# Fitting a nanobody to an archaeal SRP19 surface

This site poses a mixed chemical problem: a binder has to cover exposed leucine, isoleucine and proline side chains while accommodating the charged residues around them. The target is the signal recognition particle 19 kDa protein from a Candidatus Bathyarchaeota archaeon. All structures and binding effects here are inferred by computation, not measured.

Target sequence: MLRVISLRGRGKIRIWPAYFNIQYSREEGRRVPRSIAVRDPKIDELEKAALELGLKPILKPGAAYSKHPWKKTGVLLVDKKGSKKETIKMIAEELK

Starting nanobody (VHH): DVQLVESGGGLVQPGGSLRLSCAASGFTFSDYSMGWFRQAPGKEREFIGAITGSGRNTRYAISERGRFTISRDNSKNTLYLQMNSLRPEDTAVYYCAAVNVGEYIIFQPDDYDYWGQGTLVTVSS

Numbering is sequential along each chain, not by an antibody scheme. At the start, the binder's CDR3 lies along the target strand running from Ile58 to Lys60, while CDR2 reaches the target's Pro61 and helical Glu47.

## CDR3 along the target strand

Phe107→Val in CDR3 is far inferior to the starting design by the score. The phenylalanine rests against target Glu47, Leu51, Pro57 and Leu59, where helix and strand meet. With valine, the model finds no reliable placement for the binder, probably because a short, branched side chain cannot span that surface.

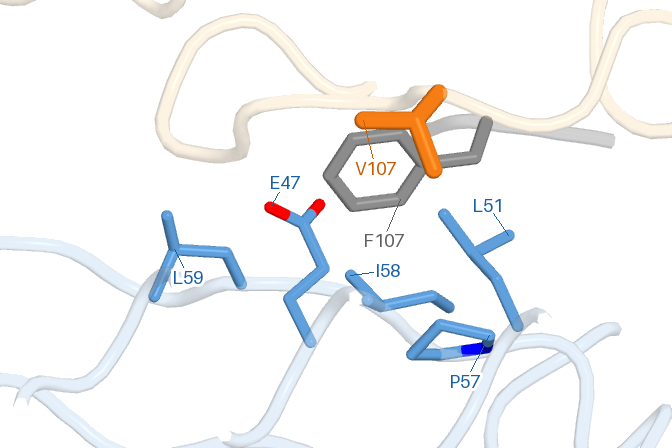
Phe107→Val by target Glu47, Leu51, Pro57 and Leu59, with the old side chain gray, the new one orange and target residues blue. Here and below, any dashes link polar atoms that lie close in one sampled model; some don't hold up in repeat predictions, and the text doesn't count them.

Ile105→Asp is predicted to be very harmful. Isoleucine lies against target Leu59, and their backbones share a hydrogen bond; the mutant has no trustworthy docked structure. Aspartate could make the same backbone bond, so the likelier problem is stripping water from a charge beside leucine.

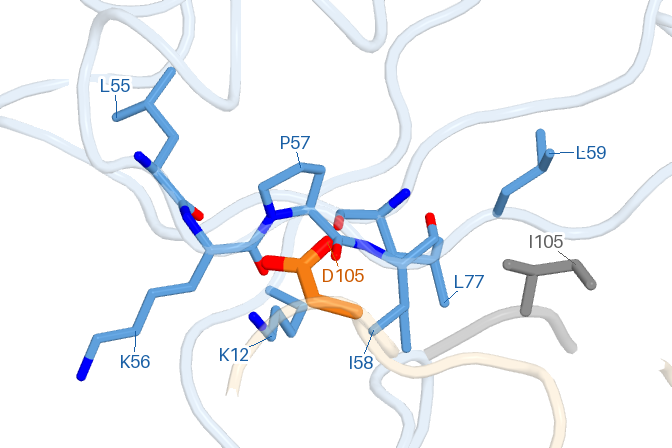
Ile105→Asp, laid onto the earlier pose, near target Ile58 and Leu59.

Tyr104→His underperforms in silico. Tyrosine covers target Ile58, Lys60 and Leu77, whereas histidine keeps the first two and loses Leu77. The smaller, more polar ring seems to cover this patch less well.

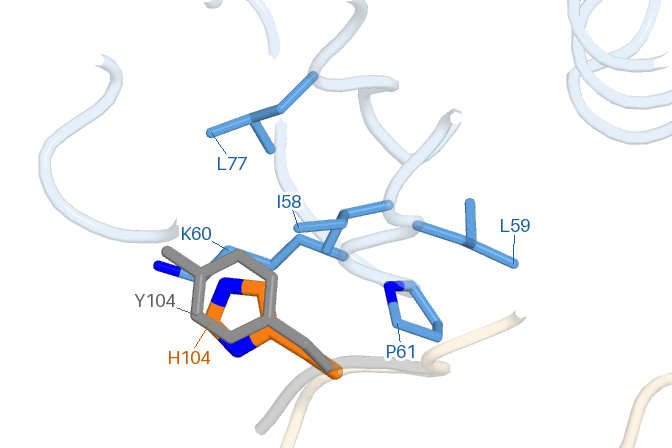
Tyr104→His with target Ile58, Lys60 and Leu77.

Asp111→Trp is expected to hurt. Aspartate only grazes target Arg8 and Ile58. Tryptophan contacts target Arg3, Ser6, Leu7, Arg10 and Lys12, with a backbone hydrogen bond to Arg3. Elsewhere, binder Glu103 gains contact with target Lys60, but binder Phe107 loses target Leu51. Accommodating the bulky indole may shift the loop at a cost that outweighs the added contacts.

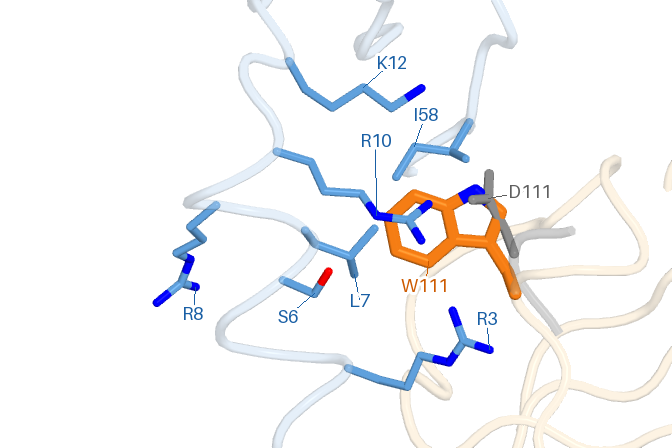
Asp111→Trp among target Arg3, Leu7, Arg10 and Lys12.

## The flanking helix and loops

Arg59→Trp in CDR2 makes the nanobody much less likely to bind, by the model. Arginine forms a salt bridge with target Glu47 and leans on target Leu59. The mutant cannot be placed with confidence, which may reflect a poor fit for the large, rigid ring.

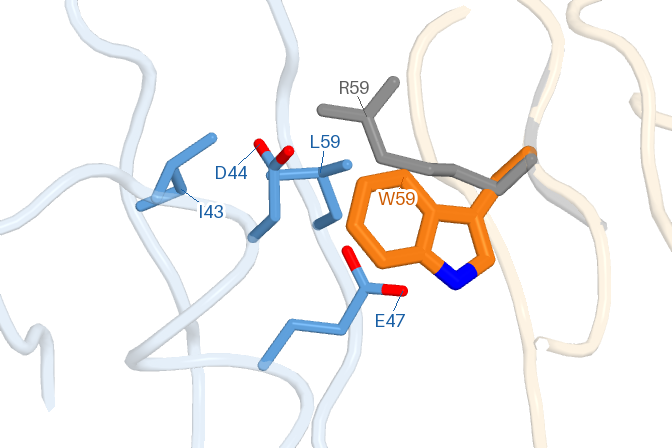
Arg59→Trp, superimposed on the earlier pose, near target Glu47 and Leu59.

Gln108→Glu in CDR3 underperforms badly in silico. Glutamine rests against target Lys56, so an acid might seem a natural partner, yet no dependable complex emerges. The contacts do not explain this result.

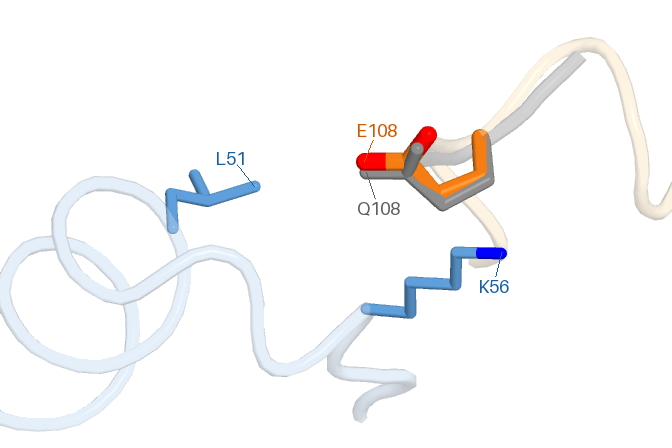
Gln108→Glu, laid onto the earlier pose, beside target Leu51 and Lys56.

Asn57→Phe in CDR2 is superior by the score and replaces the start as the best design so far. Asparagine touches target Pro61; phenylalanine also reaches the neighbouring Gly62, although binder Val101 loses target Leu7. Aromatic faces often sit well against proline rings, a plausible source of the gain.

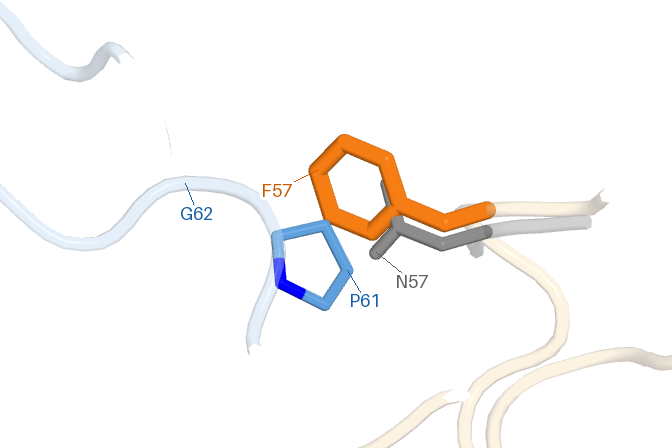
Asn57→Phe at target Pro61 and Gly62.

Asp110→Glu in CDR3 is predicted to be helpful and is carried forward with Phe57. Aspartate makes a backbone hydrogen bond to target Arg3, while glutamate instead forms a salt bridge with target Lys56. The charge is unchanged, so the extra methylene probably supplies the needed reach.

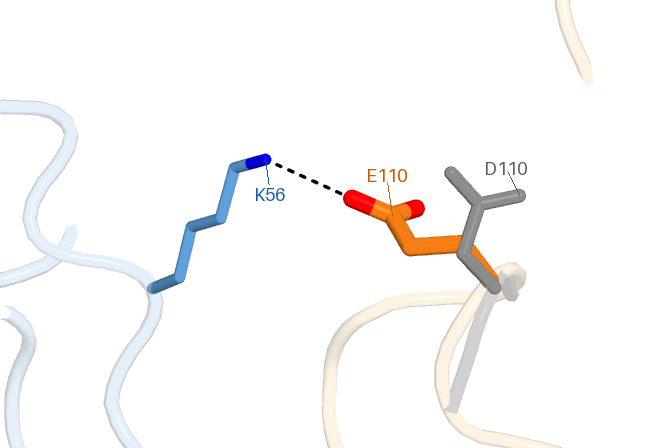
Asp110→Glu beside target Lys56.

## The target's N-terminal segment and the end of the strand

Asp111→Thr is predicted to be harmless but brings no gain, so it is not kept. In the best design so far, aspartate touches target Leu2 and pairs with target Arg10. Threonine trades these for a backbone hydrogen bond to target Arg3, suggesting that this salt bridge is dispensable.

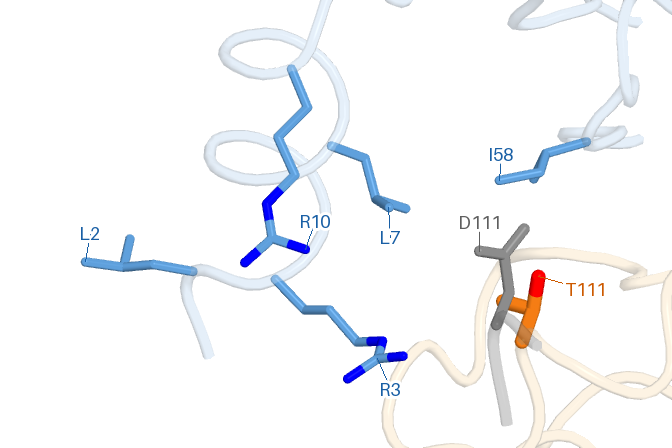
Asp111→Thr near target Leu2, Arg3 and Arg10.

Phe57→Asp is far inferior by the score. Both side chains touch target Pro61, but in the mutant binder Ile105 loses that proline and binder Val101 loses target Arg3. A carboxylate is presumably a poor cover for a nonpolar ring, even when the contact survives.

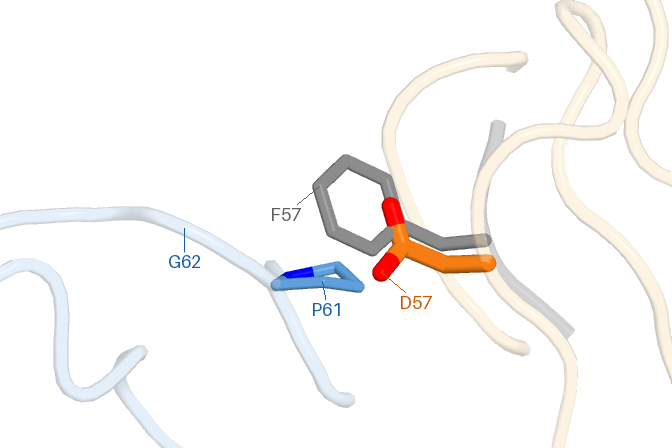
Phe57→Asp at target Pro61 and Gly62.

Tyr104→Glu is expected to hurt severely. Here tyrosine contacts target Val4, Ile58, Lys60 and Leu77. Glutamate retains Ile58 and Lys60 and forms a salt bridge to the lysine, but binder Glu103 loses its own bridge there. Binder Val101 also parts from target Arg3 and Val4. The mutant apparently gives up hydrophobic coverage merely to exchange one ion pair for another.

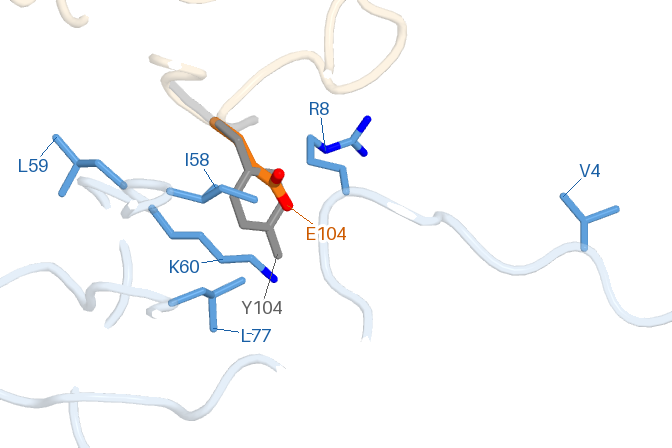
Tyr104→Glu with target Val4, Ile58, Lys60 and Leu77.

Asn100→Asp in CDR3 leaves the nanobody far less likely to bind, by the model. Asparagine only brushes target Met1, yet the mutant yields no convincing arrangement of the two chains. So slight a contact cannot explain the drop; the new charge might disturb the loop itself.

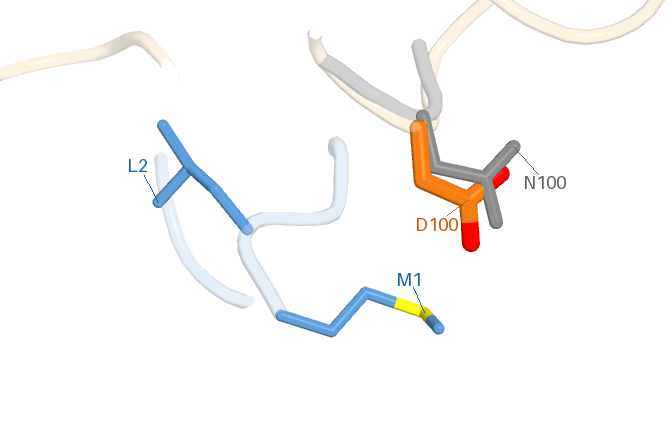
Asn100→Asp, superimposed on the earlier pose, near target Met1 and Leu2.

## Between helix and strand

Arg59→Tyr is about level by the score, and arginine stays. Tyrosine keeps target Leu59 and touches target Asp44 instead of pairing with Glu47. Binder Arg65 gains a salt bridge to Asp44, and binder Phe57 reaches target Gly62. Meanwhile, binder Ile62 loses target Lys48, and binder Gln108 and Glu110 lose target Lys56. These shifts seem to cancel, so losing the Glu47 bridge is unlikely to explain the tryptophan result by itself.

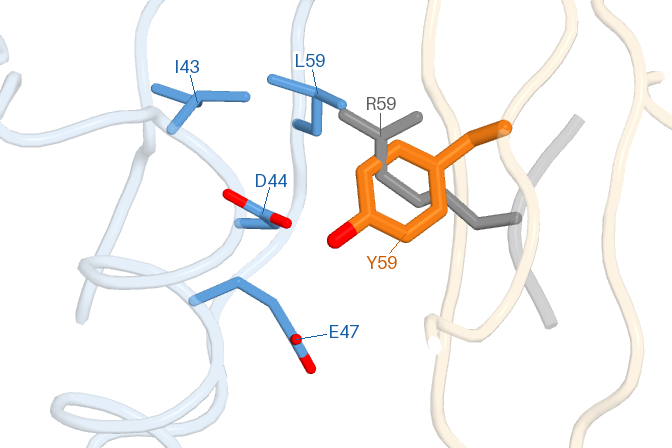
Arg59→Tyr among target Asp44, Glu47 and Leu59.

Phe107→Thr is predicted to be strongly harmful. The ring lies across target Glu47, Pro57 and Leu59, and without it the binding mode becomes uncertain. Threonine is shaped much like valine, so both results point to a need for greater size here.

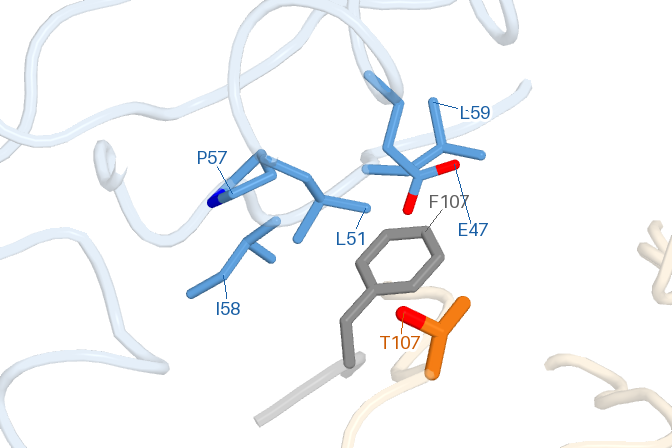
Phe107→Thr by target Glu47, Pro57 and Leu59.

## The far end of CDR3

Asp111→Tyr outperforms the best design so far in silico and is kept. In place of aspartate's contacts with target Leu2 and Arg10, tyrosine nestles against target Leu7, Lys12 and Ile58 and hydrogen-bonds to Lys12. Binder Val101 loses target Arg3 and Val4. A single ring with a polar tip may suit this mixed patch better than small threonine or bulky tryptophan, although tryptophan was tested in a different background.

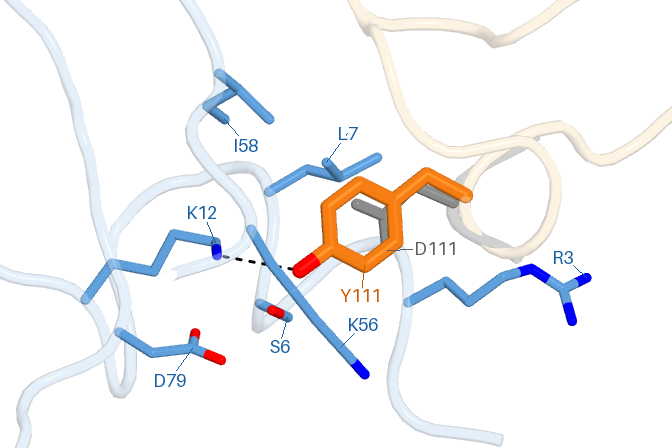
Asp111→Tyr among target Leu7, Lys12 and Ile58.

Gln108→Thr is expected to make little difference and is not carried forward. Glutamine lies against target Lys56, whereas threonine only skims that lysine and the adjacent Pro57, and binder Phe107 loses target Ile58. Glutamine's packing therefore looks expendable, which suggests that the earlier glutamate suffers from its charge.

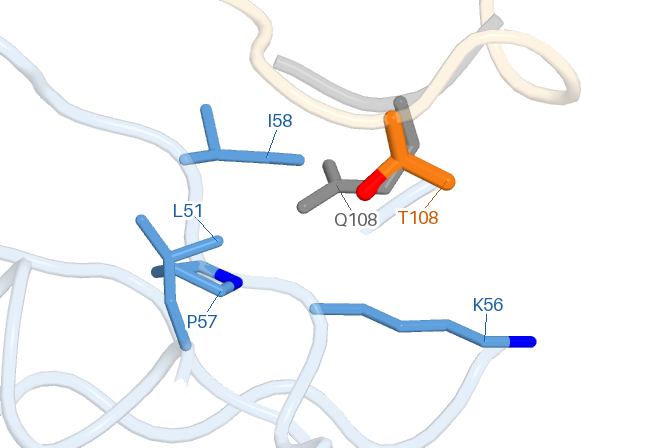
Gln108→Thr beside target Lys56, Pro57 and Ile58.

## The whole interface

The best design overall is Asn57→Phe + Asp110→Glu + Asp111→Tyr. It is far superior to the start by the score, and its interface is predicted with confidence.

Final sequence: DVQLVESGGGLVQPGGSLRLSCAASGFTFSDYSMGWFRQAPGKEREFIGAITGSGRFTRYAISERGRFTISRDNSKNTLYLQMNSLRPEDTAVYYCAAVNVGEYIIFQPEYYDYWGQGTLVTVSS

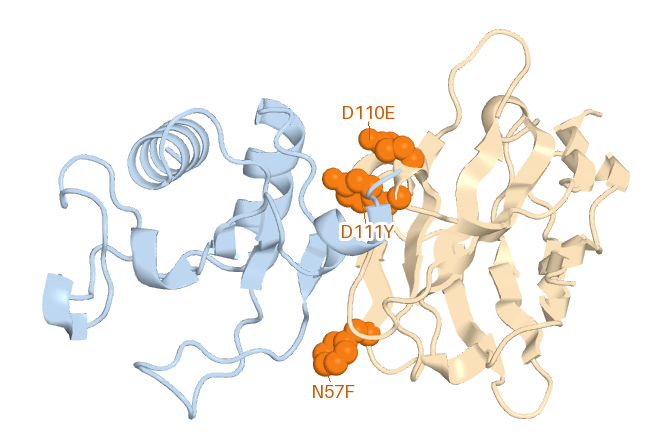
The final complex, with the target pale blue, the binder pale orange and the side chains that differ from the start as orange spheres.

The predictions favor a hydrophobic CDR3 core along the target strand. Binder Tyr104 reaches target Leu77, binder Ile105 pairs its backbone with target Leu59, and binder Phe107 spans strand and helix. Around that core, they favor a phenylalanine at binder position 57 against target Pro61, a glutamate at 110 long enough to reach target Lys56, and a tyrosine at 111 against target Leu7, Lys12 and Ile58.

In the model, binder position 59 accepts arginine or tyrosine, and 108 accepts glutamine or threonine. The choices to avoid in the binder are small side chains at 107, histidine at 104, tryptophan at 59 or 111, and new acids at 57, 100, 104, 105 or 108. Despite the target's many lysines and arginines, a nearby positive charge is not reason enough to add a negative one.